The binder covered a helical surface on a HEAT repeat domain-containing protein from Oscillatoriales. Two stretches of the target chain met there, presenting isoleucine, methionine and phenylalanine alongside small polar residues and a pair of acidic side chains. The binder, a 93-residue minibinder, approached mainly through its first and fourth helices.

Target sequence: MDKVDYYRETNIKDQGTYIENQYNAAEQKTLAEAANEIQQLLEQLSQTYPTDTITGQMTVATEVIKEVENNLPLADRILSALRAGGTNALKQTLNHPAATFVLSALEDWQKSKEQK

Starting binder sequence: SSLAELLREAFEKLLEIFEDLGDHGPGEVEEMEEVFERFLRDLRRDGERDLEAVERLLREIFRKLAKYFPNYPRFLEKFFELVLEIVRAFLRQ

Binder helix 1 lay against the target's T55, M58 and T62, while helix 4 reached from the target's acidic E107 and D108 to its hydrophobic F101, M58 and I54. All structures and binding effects described here were computed, and none was measured. Each variant carried substitutions in the binder and was compared with the baseline, the best design up to that point.

## Variant 1: F36I and Y72H

Binder F36, in helix 2, had no consistent target contact, while Y72, in the loop before helix 4, rested against target D108. Assessed against the target, the F36I and Y72H variant showed a predicted gain in affinity and became the baseline. I36 stayed out of the interface and H72 still met target D108, so the contacts neither explained the gain nor singled out either substitution.

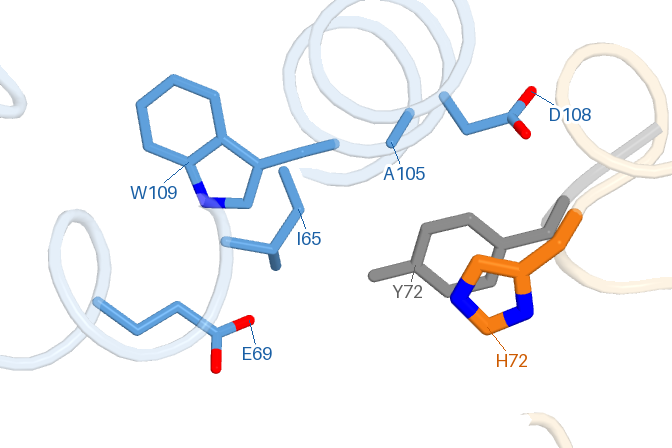
Y72H near target I65, E69, A105, D108 and W109, with the old side chain in gray, the new one in orange and target residues in blue. Here and below, any dashes link polar atoms that lie close in one sampled model; the discussion ignores those that don't recur across predictions.

## Variant 2: F75W

Binder F75, in helix 4, touched target M58, F101 and A105 and made a backbone hydrogen bond to D108. When F75W was introduced into the baseline, predicted binding was greatly weakened, and it was dropped. W75 kept those contacts, but binder L21 lost target T62. The larger ring may have nudged helix 1 away.

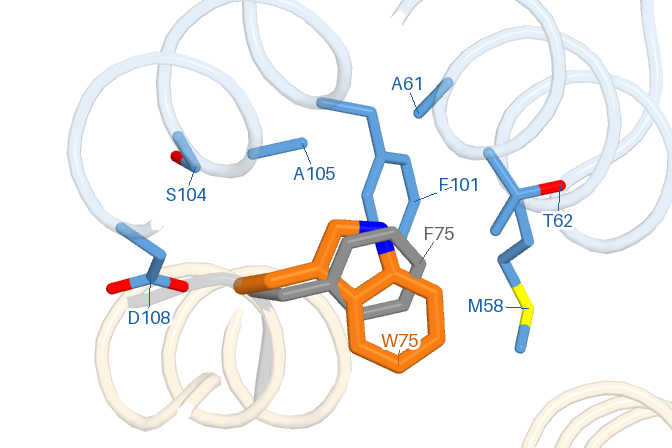
F75W among target M58, T62, F101, A105 and D108.

## Variant 3: I86V

Binder I86, farther along helix 4, lay against target I54. Judged against the baseline, the I86V variant's modelled hold was neither firmer nor looser, so isoleucine stayed. Valine still reached I54, and binder K78 gained a hydrogen bond to target T100. The missing methyl group apparently mattered little.

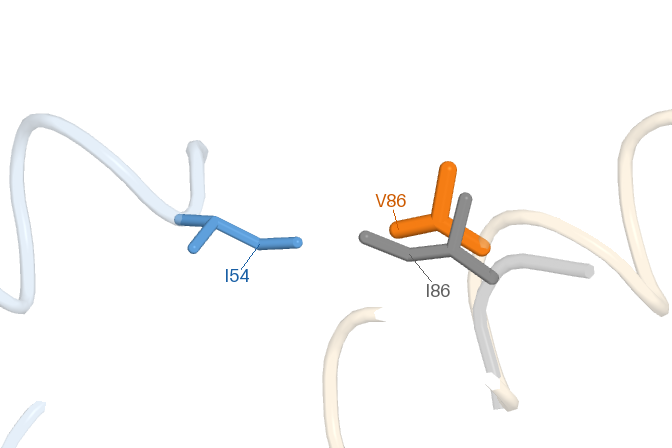
I86V beside target I54.

## Variant 4: H72R and P73K

Binder H72 in the loop and P73 at the start of helix 4 both contacted target D108. H72R with P73K was computed to be about equivalent to the baseline and was not kept. R72 only grazed D108, while K73 made a backbone hydrogen bond to it. Binder K78 gained a hydrogen bond to target T100, but binder R74 lost its D108 salt bridge and sat near the like-charged target K111. Gains and losses may have cancelled.

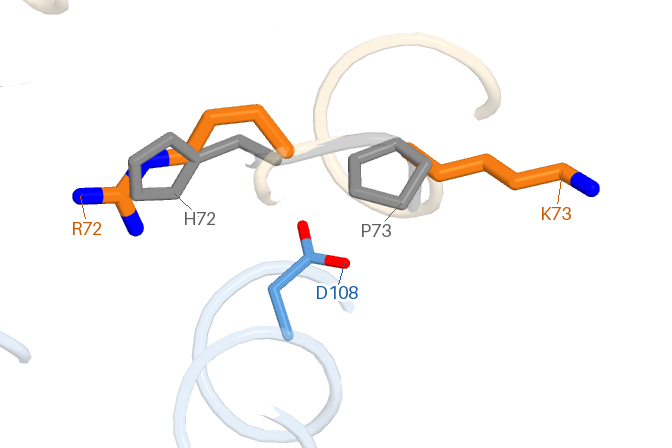
H72R and P73K beside target D108.

## Variant 5: K13L

Binder K13, in helix 1, lay across target T55 and M58. With K13L, predicted binding weakened sharply, and the baseline stood. The variant could not be placed reliably on the target, leaving no new contacts to interpret. Lysine offers a long hydrocarbon stem with a charged tip, which perhaps suited this partly polar spot better than branched, nonpolar leucine.

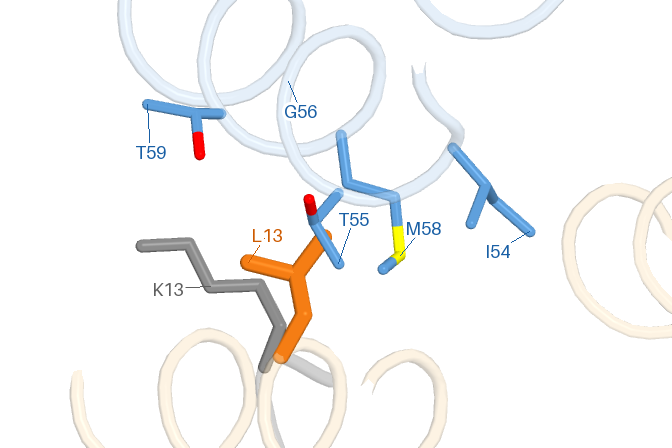
K13L laid onto the baseline's pose, near target T55, M58 and T59.

## Variant 6: R74F and K78F

In helix 4, binder R74 touched target S104, E107, D108 and K111, forming salt bridges with the acids, while binder K78 touched target T100 and F101. The R74F and K78F variant showed a large predicted loss in affinity and was discarded. Both rings kept the old neighbours, and the backbone hydrogen bond to D108 survived, but the salt bridges vanished and binder L21 left target T62. Lost charge pairing or added bulk could have contributed, although neither substitution was tested alone.

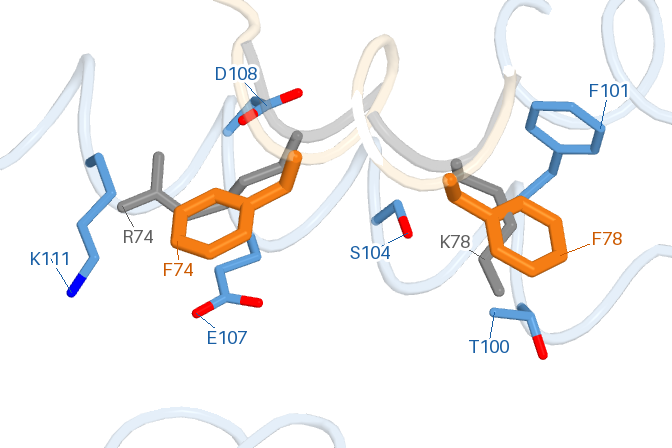
R74F and K78F with target T100, F101, S104, E107, D108 and K111.

## Variant 7: K78I and F79D

Binder K78 met target T100 and F101, and its helix 4 neighbour F79 nestled among target I54, M58 and F101. When K78I and F79D were introduced, modelled binding was severely weakened, and neither was retained. No dependable bound arrangement emerged. Burying a carboxylate among hydrophobic side chains is costly, making F79D the likelier cause, though K78I could not be cleared.

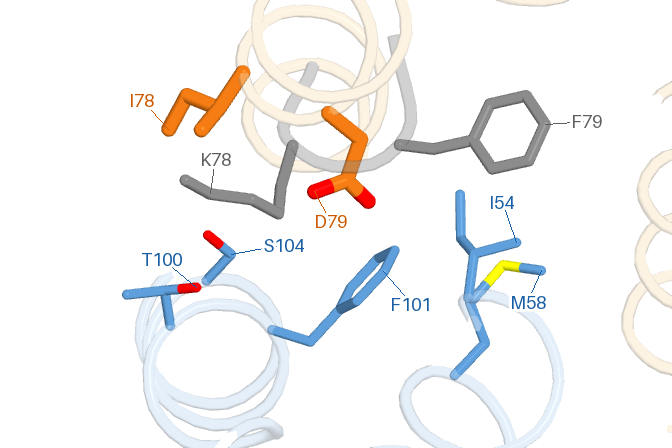
K78I and F79D laid onto the baseline's pose, near target I54, M58, T100 and F101.

## Variant 8: L14G

Binder L14, in helix 1, pressed against target M58. Relative to the baseline, the L14G variant's predicted hold was far looser, so leucine remained. Glycine scarcely reached target T55 and M58. Binder I17 gained T55 and binder F18 gained M58, while binder K13 lost M58 and binder R74 approached the positive target K111. Removing the side chain probably left a gap and made the helix less stable.

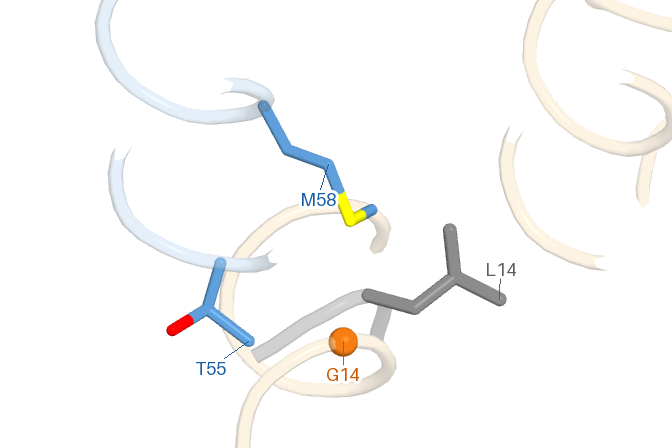
L14G beside target T55 and M58.

## Variant 9: A10I and F75L

Binder A10, in helix 1, skimmed target I54, T55 and M58, while binder F75 engaged target M58, F101 and A105. A10I with F75L was predicted to bind far more weakly than the baseline and was set aside. I10 made fuller contact with I54 and M58, but L75 lost M58 and F101, lying against target A105 and D108. Binder R74 lost target S104 and E107, and binder K78 took over the E107 salt bridge. Losing the ring's hydrophobic contacts seemed a plausible cause, though the pair did not isolate it.

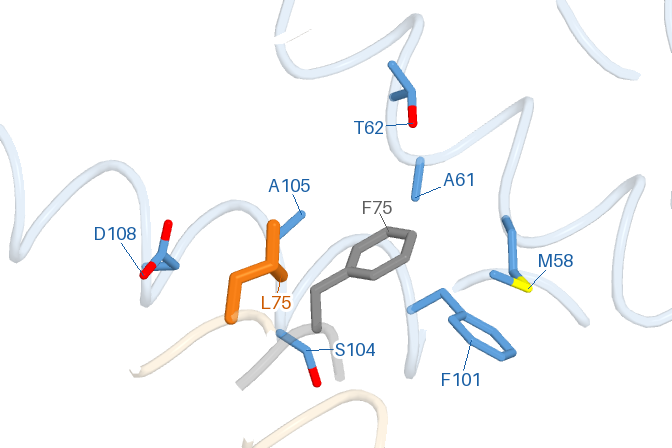
F75L among target M58, F101, S104, A105 and D108.

## Variant 10: N71Q

Binder N71, in the loop, only brushed target D108. With N71Q, computed binding held steady, and the baseline was unchanged. Glutamine made the same marginal contact, suggesting that a longer amide had little to gain there.

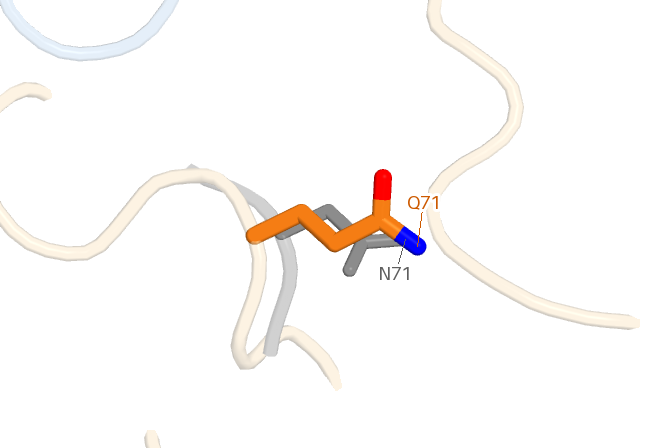
N71Q, with no target residue close enough to be drawn.

## Variant 11: R74Y and F75Y

Binder R74 formed salt bridges with target E107 and D108, and binder F75 sat against target M58, F101 and A105. The R74Y and F75Y variant showed essentially no change in predicted affinity and was not adopted. Y74 kept arginine's neighbours without the salt bridges. Y75 still touched F101 and A105 and now hydrogen-bonded to the backbone of M58. Tyrosine may have fitted at 75 because it preserved the six-membered ring and found a partner for its hydroxyl.

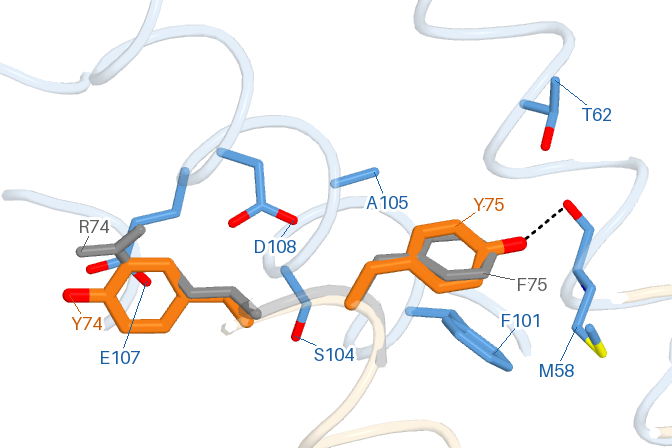
R74Y and F75Y with target M58, F101, A105, E107 and D108.

## Variant 12: F79I

The ring of binder F79 spanned target I54, M58 and F101. When F79I was introduced into the baseline, predicted binding was much weakened, so phenylalanine stayed. I79 retained M58 and F101, but both it and binder L82 lost I54, while binder F75 gained target A61. Hydrophobicity alone seemed insufficient at 79, where the ring's reach and shape probably mattered too.

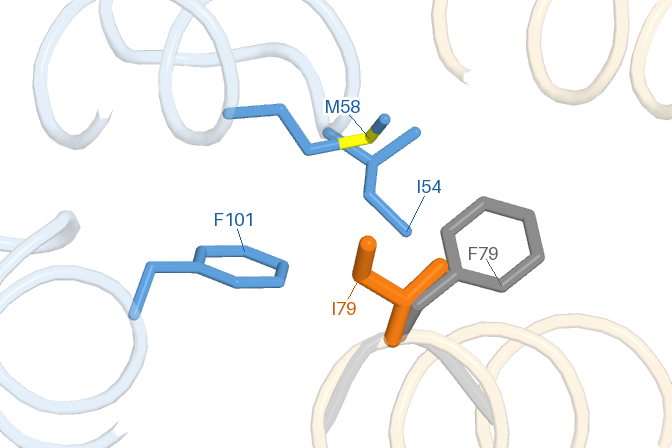
F79I among target I54, M58 and F101.

## Variant 13: L51E

Binder L51, in helix 3, made no lasting contact with the target. Judged against the baseline, the L51E variant's modelled hold was firmer, and it became the new baseline. E51 also stayed outside the interface. Binder A10 gained target I54, while binder L21 and F75 lost target T62 and A105, respectively. These indirect shifts did not clearly account for the improvement.

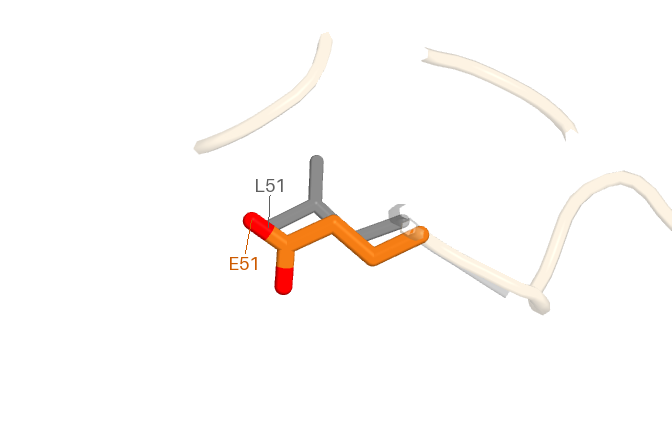
L51E, with no target residue near enough to be shown.

## Variant 14: F75L

Binder F75 now touched target M58 and F101 and kept its backbone hydrogen bond to target D108. F75L alone was computed to bind far more weakly than the baseline and was rejected. Its placement on the target was too uncertain to read contacts from. Unlike variant 9, this isolated the substitution, supporting the inference that leucine could not replace a flat aromatic ring here.

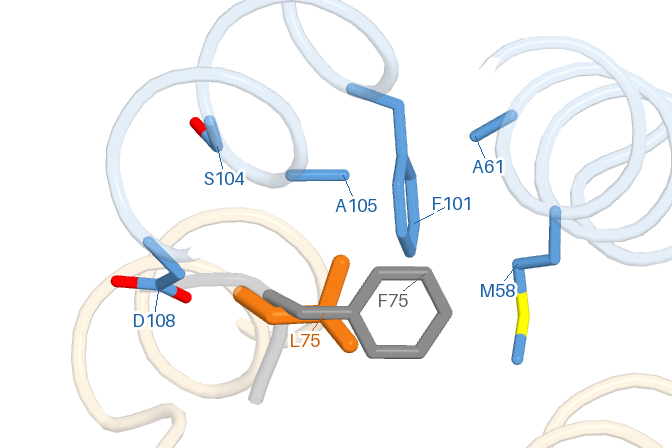
F75L near target M58, A61, F101, A105 and D108.

## Variant 15: K78V and I86F

In helix 4, binder K78 contacted target T100, F101 and S104, and binder I86 contacted target I54. With K78V and I86F, predicted binding stayed about level, and the pair was not carried forward. V78 kept lysine's partners, while F86 hardly reached I54. Binder F75 gained target A105 and binder F79 gained F101. Against that, binder A10 lost I54, binder L14 lost target M58, and binder R74 lost its salt bridge to target D108. These shifts may have offset one another.

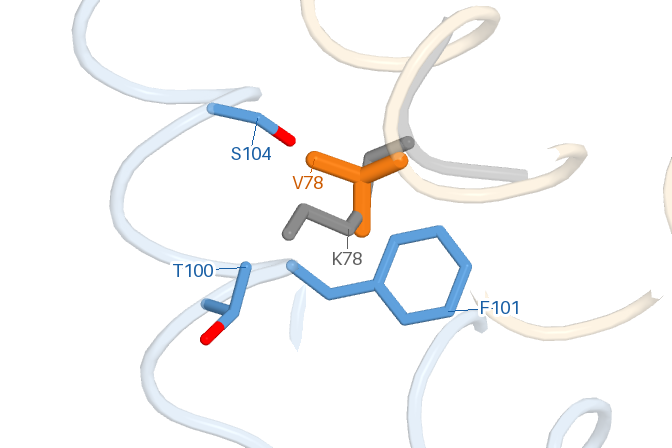
K78V beside target T100, F101 and S104.

## Variant 16: K78V and L82Q

Binder K78 lay against target T100, F101 and S104, and binder L82, a helical turn away, touched target I54 and F101. The K78V and L82Q variant showed a predicted gain in affinity and became the baseline. Both new residues kept those partners. Binder F75 gained target A105 and binder F79 gained F101, although binder R74 lost target K111 and its salt bridge to D108.

The same gains had appeared in variant 15, but this time helix 1 kept its contacts. Compact valine may have let the nearby rings settle closer, and glutamine may have suited a partly exposed position. Neither was tried alone, so the credit belonged to the pair.

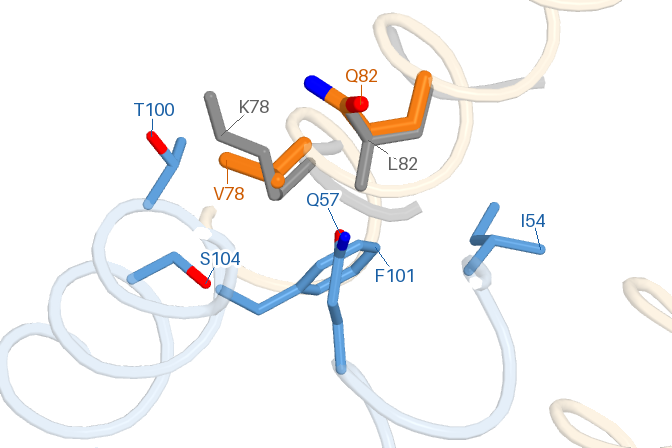
K78V and L82Q with target I54, Q57, T100, F101 and S104.

## Variant 17: E9D and R74Y

Binder E9, in helix 1, grazed target T55, while binder R74 touched target S104, E107 and D108, with a salt bridge to E107. When E9D and R74Y were introduced, modelled binding was left essentially unchanged, and the baseline stood. D9 remained peripheral. Y74 gave up the salt bridge but kept the other contacts and added target K111. As in variant 11, tyrosine's broad surface may have compensated for the missing charge.

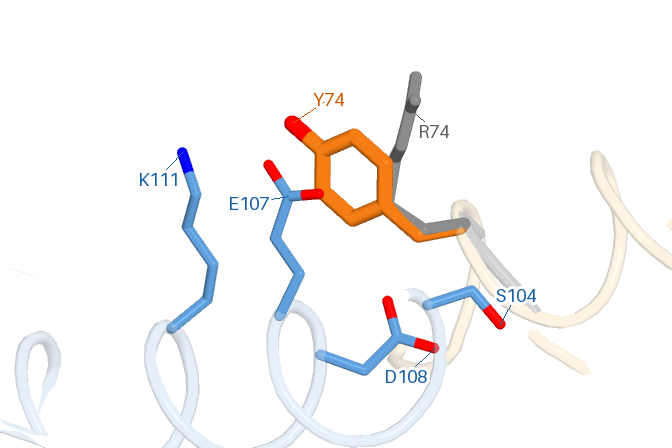
R74Y beside target S104, E107, D108 and K111.

## Variant 18: E9R and K13Q

Binder E9 lightly touched target T55, and binder K13 lay along target T55 and M58, by now also hydrogen-bonding to T59. Compared with the baseline, the E9R and K13Q variant's predicted hold was looser, and it was dropped. R9 and Q13 reproduced the old contacts, including the hydrogen bond, so these offered no explanation. The loss was milder than with K13L, consistent with a preference for a polar tip at 13, though E9R's share was unknown.

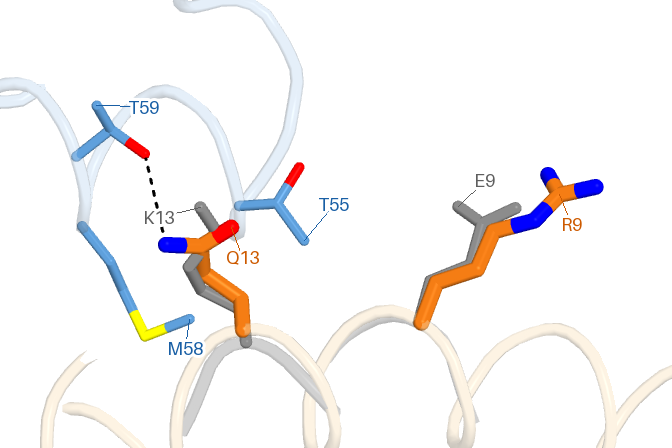
E9R and K13Q near target T55, M58 and T59.

## The final design and what the target favored

The best design was variant 16, carrying F36I, L51E, Y72H, K78V and L82Q. It was predicted to bind far better than the starting design, and its interface was modelled with confidence.

Final binder sequence: SSLAELLREAFEKLLEIFEDLGDHGPGEVEEMEEVIERFLRDLRRDGERDEEAVERLLREIFRKLAKYFPNHPRFLEVFFEQVLEIVRAFLRQ

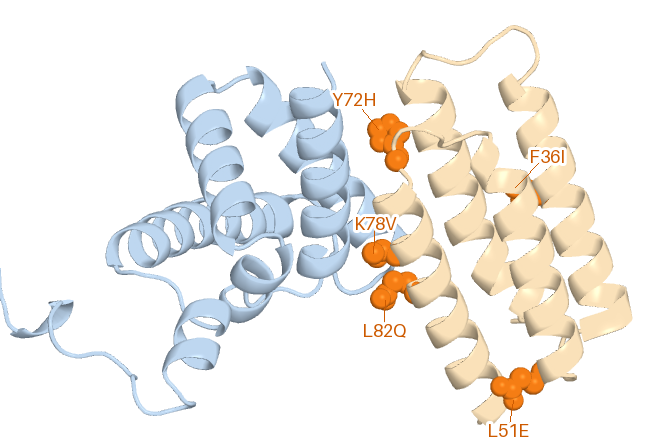
The whole final complex, with the target in pale blue, the binder in pale orange and side chains that differ from the start as orange spheres.

The predictions favored an aromatic core against the target's I54, M58 and F101, supplied by binder F75 and F79. Tyrosine was tolerated at 75 alongside R74Y. On binder helix 1, they favored leucine at 14 against target M58, and the long, polar-tipped lysine at 13 reaching target T59. Binder A10 and I17 added hydrophobic contact, though neither was changed alone.

Around that core, the predictions allowed more choice. Binder position 74, facing target E107 and D108, accepted arginine or, in paired substitutions, tyrosine, and both 74 and 75 made backbone hydrogen bonds to D108. Valine at 78 with glutamine at 82 was favored beside target F101, and isoleucine or valine served at 86. Positions away from the interface were also worth varying, as L51E showed.

The predictions argued against leucine or tryptophan at binder position 75, isoleucine at 79, glycine at 14 and leucine at 13, as well as the pairs K78I with F79D, R74F with K78F, and E9R with K13Q. Overall, they favored preserving the size and shape of the side chains around target M58 and seeking gains at the edge of that core and beyond.